Biochemist: The target is a macro domain-containing protein, possibly just one domain of it, and the binder is a 69-residue minibinder.

Target sequence: MAIVFEGKANVFTVDAQTVTCTVNLVGVMGAGVAKEYKRRYPEAFERYKVACDSGFQIGQLLLQRLNDGRLGLCFPTKKHWRNGSEIEWIEQGLQKLLLTYKDKGITSLAITPLGCSNGGLDYQSQVRPMMFKYLNQMDIPVYICL

Starting design: VPVRLRYRPDPDGRPEPYMTPEQAPEFARAWREAKRNDPALSRALERQLEAFGGIVIVDEEDAERAARQ

Structure prediction before any mutation:
């Protein structure tokens, strides 16, 4: 069972070992959480860009060691930054996260509403039930940063 | 580290547990320590939380207001 915290918080400053960054698959971090991730972690952005050039897809996750000692989790929520998100893509990424987080060494997680800002999904009616369905099964502290 | 939960009404008027941003990591550390060293305590905390969707993070001003109720 997870312990899930939910509220207004900065995903980059909460006391979590892993910070999640929602991304597209074309190698652009131009807005929102992704823009701040690139500003804080330019080397991690370059590795994400290489992954996009090498076939990074919906339902895969990219985990990176960051220069501040934390892990960065790139979670694809869009195929292209110009287009919206689909709830099935959110579920695919959450399924992958639940299946792999222990082996990847994730011991606590900060995450934002997946696909809700630039992706256009509704947090309360669509994404929040989906996120809790999977995140509650992770045996770690989880911070949903609104 | 205290493990007693405090509650406030959610938008539907039902009790929901809450903490400040500073209290949440302390609670998380206590829970993980209990999982290793006091499994009965960790299960008791988990049972207490099963009825809720999560613990709401509130700012210090809102936490102070809720504590006065």
């Amino acid at each position: 069972m997870a312990i899930v915290f939910e509220g207004k918080a900065n995903v980059f400053t909460v006391d979590a070992q892993t910070v999640t960054c929602t991304v597209n698959l074309v190698g652009v971090m131009g807005a929102g959480v992704a823009k701040e991730y690139k500003r804080r972690y330019p080397e991690a952005f370059e590795r994400y860009k290489v992954a996009c050039d090498s076939g990074f897809q919906i339902g895969q996750l990219l985990l990176q060691r960051l220069n501040d000692g934390r892990l960065g989790l790139c979670f694809p929520t869009k195929k292209h930054w110009r287009n919206g998100s689909e709830i099935e893509w959110i579920e695919q990424g959450l399924q992958k996260l639940l299946l792999t987080y222990k082996d990847k060494g994730i011991t606590s997680l900060a995450i934002t509403p997946l696909g809700c800002s630039n992706g256009g999904l509704d947090y309360q009616s669509q994404v929040r039930p989906m996120m809790f369905k999977y995140l509650n099964q992770m045996d770690i502290p989880v911070y949903i940063c609104l | 580290v205290p493990v007693r939960l405090r509650y406030r009404p959610d938008p539907d008027g039902r009790p929901e547990p809450y903490m400040t941003p500073e209290q949440a990591p302390e609670f998380a550390r206590a829970w993980r320590e209990a999982k290793r060293n006091d499994p009965a305590l960790s299960r008791a905390l988990e049972r207490q939380l099963e009825a809720f969707g999560g613990i709401v993070i509130v700012d210090e001003e809102d936490a102070e207001r809720a504590a006065r109720q």

Where does the binder sit?

Structural biologist: Along the target's N-terminal strand. Binder strand 3 pairs with the backbone of target V4 and E6, while helices 1 and 2 cover the hydrophobic target residues M1, I3, F5 and P141. The target's acidic D15 and D139 flank this patch. All structures here are computed, so every effect on binding is a prediction, not a measurement.

Biochemist: What do the first replacements, P21L, P25A and R32Q, do?

Structural biologist: Together they far outperform the start in silico, giving our working design. All lie in helix 1. P21 has no lasting contact, whereas L21 reaches target A9, V14 and Y143. A25 still meets target D15, and Q32 keeps the hydrogen bond to the target's T107 backbone. Binder K35 gains one to the backbone of target D139. The added hydrophobic packing plausibly helps, but no replacement is isolated.

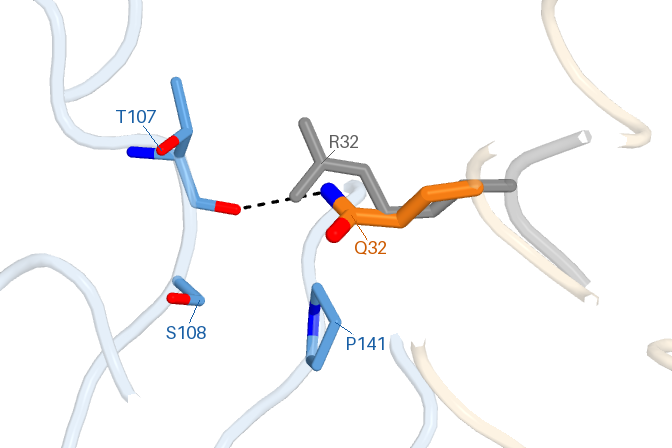
R32Q beside target T107, S108 and P141, with the old side chain gray, the new one orange and target residues blue. Only one of the repeated predictions is pictured each time, with dashes for its possible hydrogen bonds; the text counts only contacts that most of the models share.

Biochemist: How about A28I, W31H and G53S?

Structural biologist: They are expected to hurt greatly. In helix 1, A28 rests against target F5 and P141, and W31 covers target A2, I3, I140 and P141; loop residue G53 only grazes the target. The variant cannot be placed reliably. Isoleucine may crowd a tight spot, and histidine offers less hydrophobic surface than tryptophan.

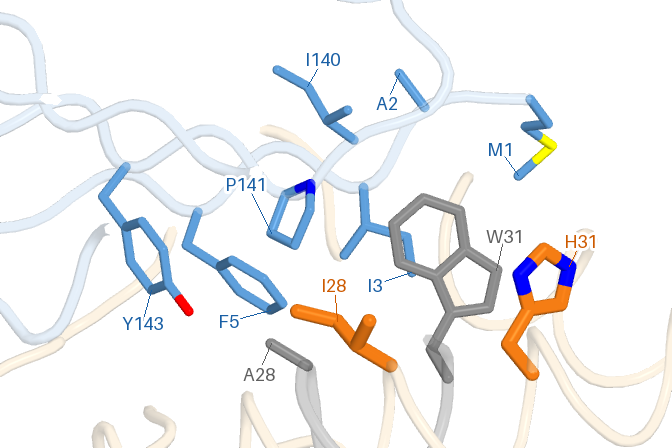
A28I and W31H near target I3, F5, I140 and P141.

Biochemist: And L49Y, E50D, I55K and I57L?

Structural biologist: That variant underperforms in silico. In helix 2, Y49 keeps target I3 and adds target M1 and a hydrogen bond to the V4 backbone, while position 50 stays marginal. However, K55 and L57 lose strand 3's backbone pairing and its packing against target F5, and K55 approaches the likewise positive target R128. Those costs probably outweigh the gains.

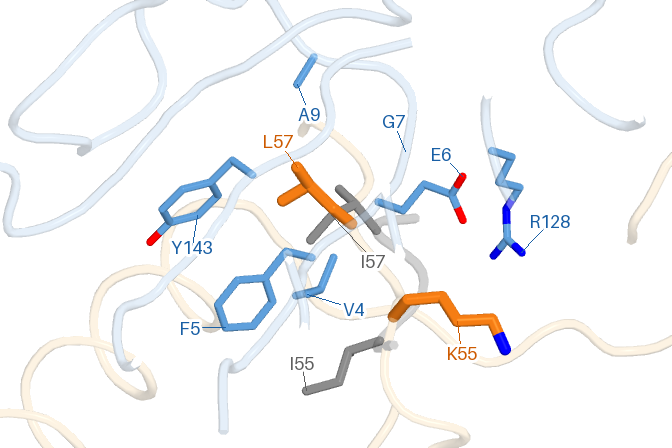
I55K and I57L with target V4, F5, E6 and R128.

Biochemist: What happens with K35R alone?

Structural biologist: It underperforms by a wide margin in silico. Arginine at this helix 1 position keeps the salt bridge to target D139 but loses lysine's hydrogen bond to that residue's backbone. This suggests that the geometry of the charged group matters as well as its sign.

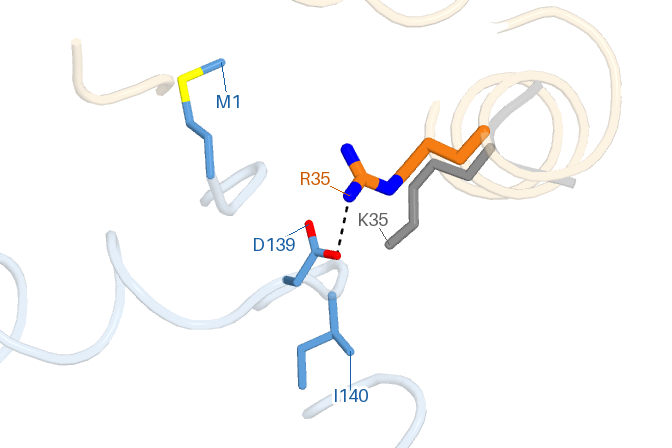
K35R beside target M1, D139 and I140.

Biochemist: The next round combines A25S, E46T and I55E. How does it fare?

Structural biologist: It is expected to hurt substantially. In the working design, A25 touches target D15, E46 in helix 2 lies against target M1, and I55 covers target F5. No dependable pose emerges for the variant, though a charged glutamate seems a poor partner for that aromatic ring.

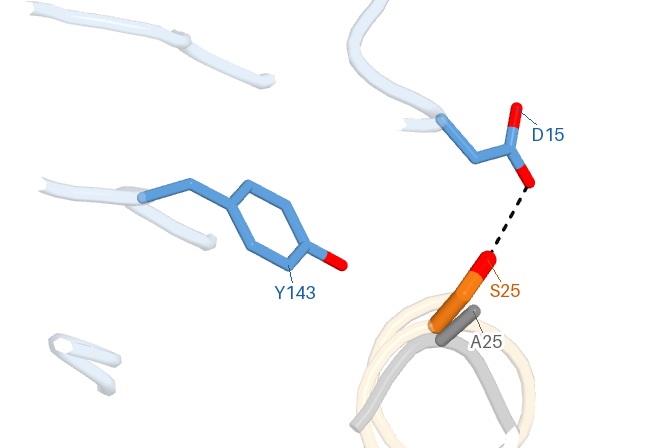
A25S with target D15 and Y143.

Biochemist: What about A25Y, W31I, E46V and I55Q?

Structural biologist: In silico, this set underperforms severely. It alters the same contacts with target D15, M1 and F5, and also removes the broad tryptophan ring from target I3 and P141. Lost hydrophobic coverage is a reasonable guess, but the new arrangement is too uncertain to assign blame.

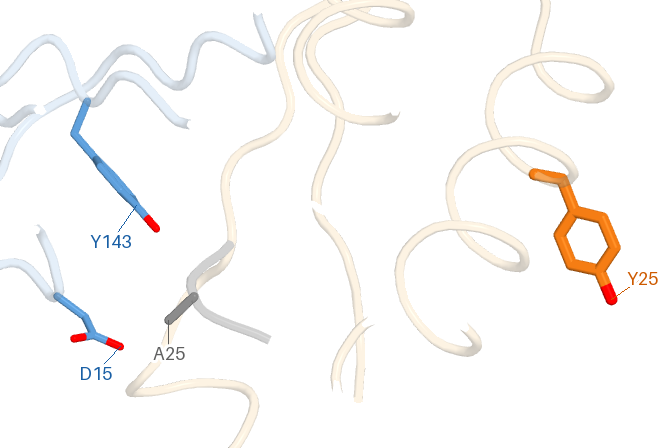
A25Y laid onto the earlier design's pose, near target D15 and Y143.

Biochemist: And A25L, R29N, E46K and E50G?

Structural biologist: These are expected to hurt considerably. L25 adds contact with target Y143, and K46 still lies against target M1. But N29, in helix 1, gives up the salt bridge to target D15, and G50 loses a faint contact with target M1. The missing charge pair may matter, and glycine may loosen helix 2.

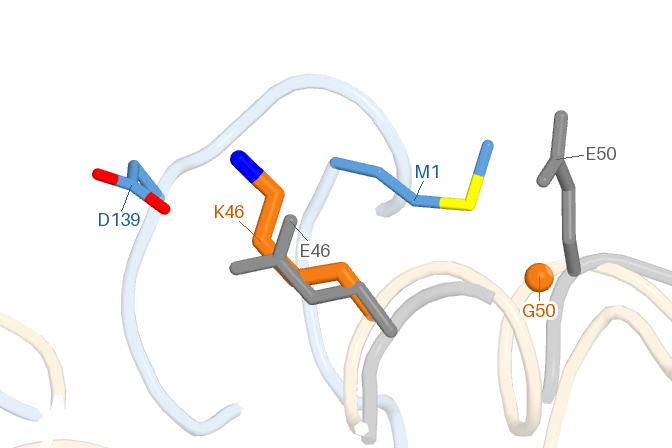
E46K and E50G beside target M1 and D139.

Biochemist: What does A24E do by itself?

Structural biologist: It underperforms heavily in silico. A24, in helix 1, sets its methyl group against target F5. The variant has no trustworthy placement, but I infer that a longer, charged side chain fits badly there, since burying a carboxylate means stripping away its water.

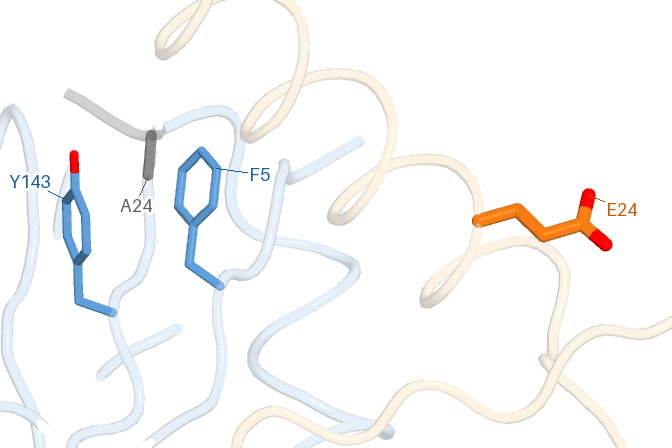
A24E overlaid on the earlier design's pose, with target F5 and Y143.

Biochemist: How do L21E, F27I and L49V compare?

Structural biologist: They too are expected to hurt greatly. L21 covers target A9, V14 and Y143, while F27 and L49 both meet target I3. The new contacts are unresolved. Charge on a hydrophobic patch, or shorter branched side chains less suited to helices, could each contribute.

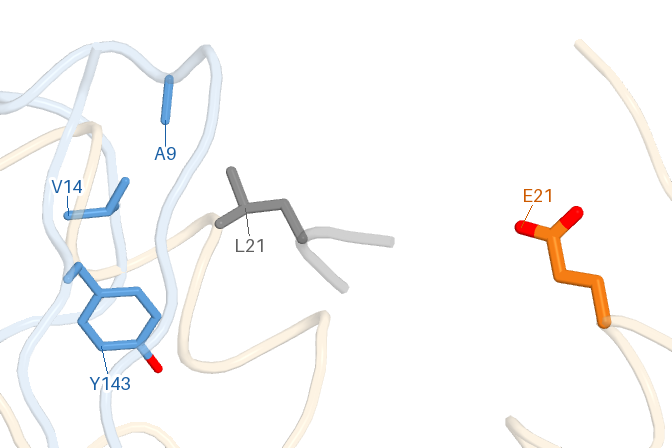
L21E laid onto the earlier design's pose, by target A9, V14 and Y143.

Biochemist: And F27L on its own?

Structural biologist: It outperforms the working design in silico and is carried forward. At this helix 1 position, phenylalanine contacts target I3, whereas leucine contacts target F5. Leucine stays hydrophobic, favors helices and may fit these surroundings more comfortably.

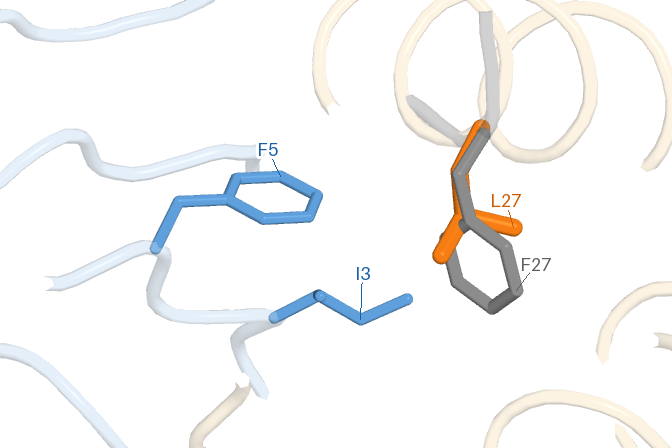
F27L with target I3 and F5.

Biochemist: From there, what follows from A25F, Q32R and I55S?

Structural biologist: The variant underperforms sharply in silico. In the current working design, A25 brushes target D15 and Y143, Q32 bonds to the target's T107 backbone, and I55 now leans on target F132. With no reliable new pose, I can only suspect excess bulk at 25 or lost hydrophobic packing at 55.

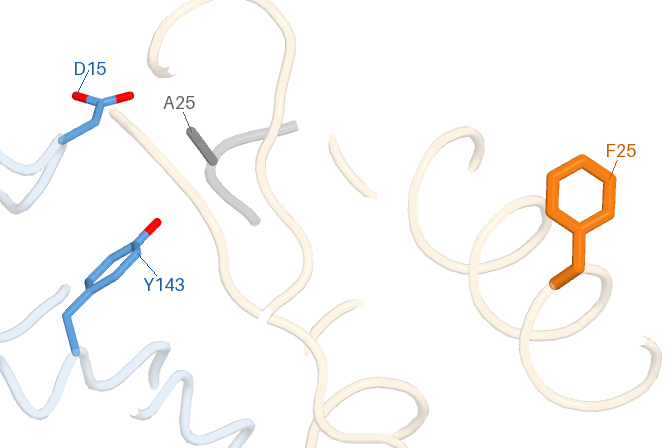
A25F superimposed on the earlier design's pose, near target D15 and Y143.

Biochemist: What about the single replacement E46A?

Structural biologist: It is expected to hurt a great deal. E46 lies against target M1 but also near the negative target D139, so removing its charge might look attractive. Yet the alanine variant finds no convincing placement. Glutamate's packing or its role within the binder may outweigh the repulsion; the contacts don't settle this.

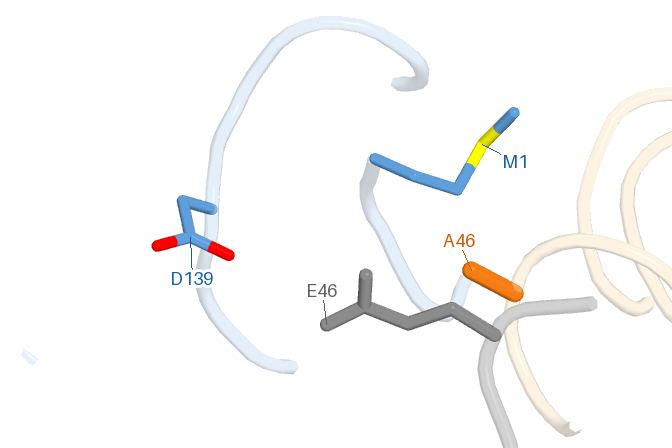
E46A beside target M1 and D139.

Biochemist: How does the round with G54Q, I55A and I57V go?

Structural biologist: It far underperforms the working design in silico. Beforehand, loop residue G54 makes a backbone hydrogen bond with target V4, I55 meets target F132, and I57 skims target E6. The variant's position is uncertain. Losing glycine's flexibility while trimming strand 3 side chains might disturb the pairing.

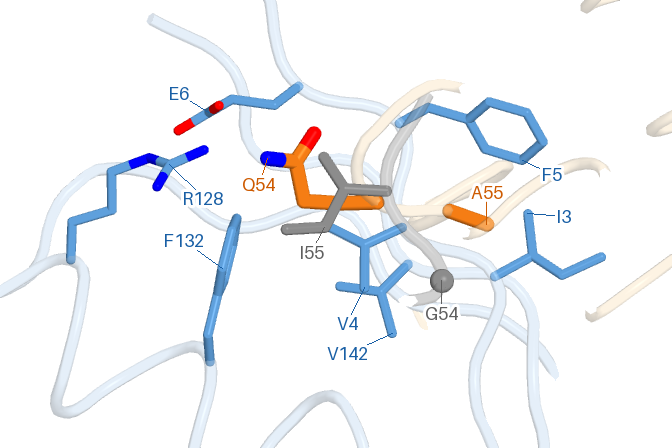
G54Q and I55A laid onto the earlier design's pose, with target V4, F5, E6 and F132.

Biochemist: And D10G, L45I, A51Q and D62E?

Structural biologist: These are expected to help, and all four enter the working design. I45, in helix 2, gains a light touch on target I3. The others, in strand 1, a loop and helix 3, have no persistent contact before or after. Elsewhere, binder I55 leaves target F132 to pair with V4 and cover F5, and binder W31 adds target D139. Binder G54 loses its bond to target V4, and binder A28 its contact with target F5. The benefit may be indirect, and no single replacement can claim it.

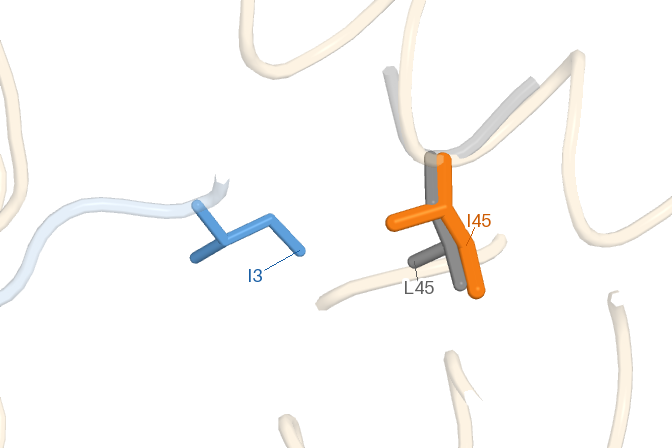
L45I near target I3.

Biochemist: What comes of L21F, L49Y, E50R and G53S?

Structural biologist: They underperform badly in silico. F21 meets target A9 instead of V14 and Y143, while Y49 stays on target I3. R50 extends its packing from target M1 to A2 and I3 and bonds to the M1 backbone, and S53 adds a backbone hydrogen bond to target R128. Extra contacts evidently guarantee nothing; losing leucine's fit at 21 is one possible cost.

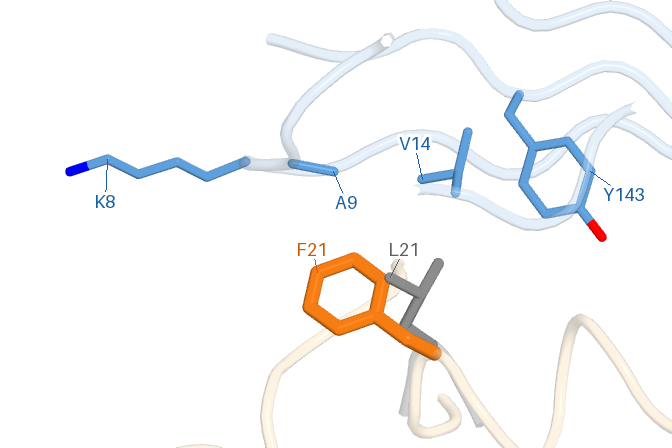
L21F among target K8, A9, V14 and Y143.

Biochemist: How about P2S, E22A, L27F and I57V?

Structural biologist: The result is about level in silico, so the working design stays. Binder positions 2, in a loop, and 22, in helix 1, hold no steady contact either way. F27 touches target I3 as well as F5, binder A28 regains target F5, and V57 preserves isoleucine's packing and backbone bond with target E6. Phenylalanine at 27 thus seems acceptable in this combination.

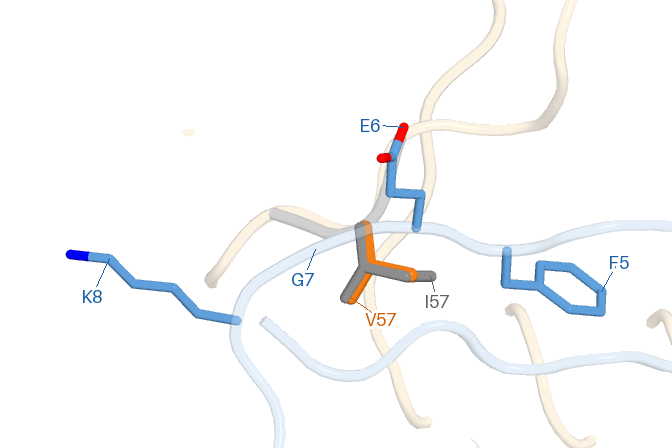
I57V alongside target F5, E6, G7 and K8.

Biochemist: And S42A?

Structural biologist: It is expected to make little difference and is not kept. Neither serine nor alanine at this helix 2 position engages the target consistently, which fits a neutral result.

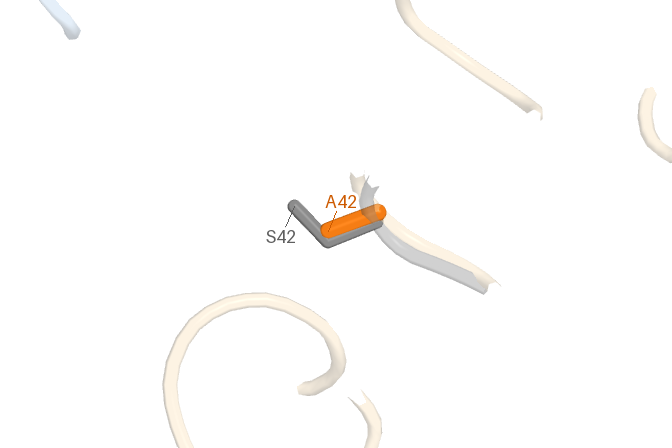
S42A, with no target residue close enough to be drawn.

Biochemist: What do L21F, A24M, E46K and I57Q do?

Structural biologist: They strongly underperform in silico. All four change contact residues: L21 on target V14 and Y143, A24 on target F5, E46 on target M1, and I57 on target F5 and E6. No credible pose results, so crowding at 21 and 24, charge reversal at 46 and polarity at 57 are all candidate causes.

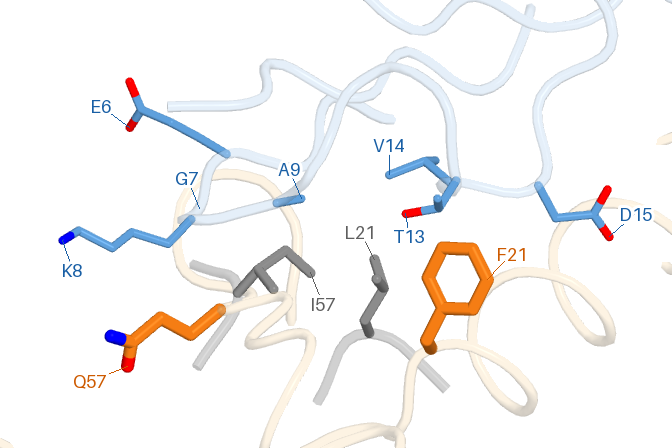
L21F and I57Q near target E6, A9, V14 and D15.

Biochemist: Which design ranks best overall?

Structural biologist: The one carrying D10G, P21L, P25A, F27L, R32Q, L45I, A51Q and D62E. It far outperforms the start in silico, and its interface is predicted with confidence.

Final design: VPVRLRYRPGPDGRPEPYMTLEQAAELARAWQEAKRNDPALSRAIERQLEQFGGIVIVDEEEAERAARQ

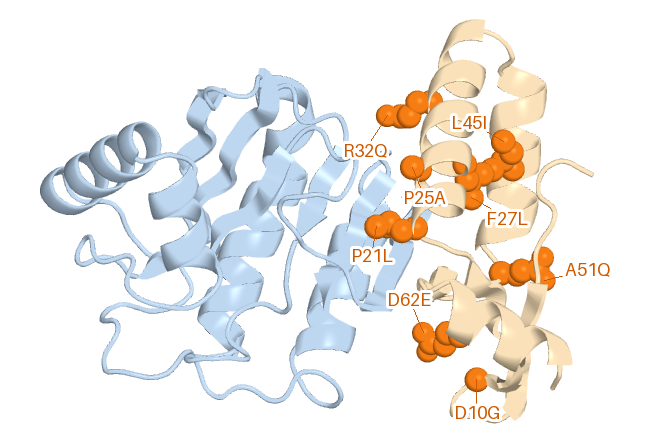
The whole final complex, with the target pale blue, the binder pale orange and side chains that differ from the start as orange spheres.

Biochemist: So what does this target want from a binder?

Structural biologist: The predictions favor a paired strand surrounded by well-fitted hydrophobic side chains. Binder I55 and I57 pair with target V4 and E6 and, with binder M19, A24 and L27, enclose target F5; valine also appears tolerable at 57. Leucine at 21 suits target V14 and Y143, while binder A28, W31 and L49 cover the surface around target I3 and P141.

At the rim, they favor binder R29 opposite target D15, Q32 and K35 bonding to the backbones of target T107 and D139, and E46 and E50 against target M1. The clearest things to avoid, each tested alone, are glutamate at 24, arginine at 35 and alanine at 46. Combined replacements also argue, less directly, against polar residues at 55, smaller ones at 31, and charge or an aromatic ring at 21.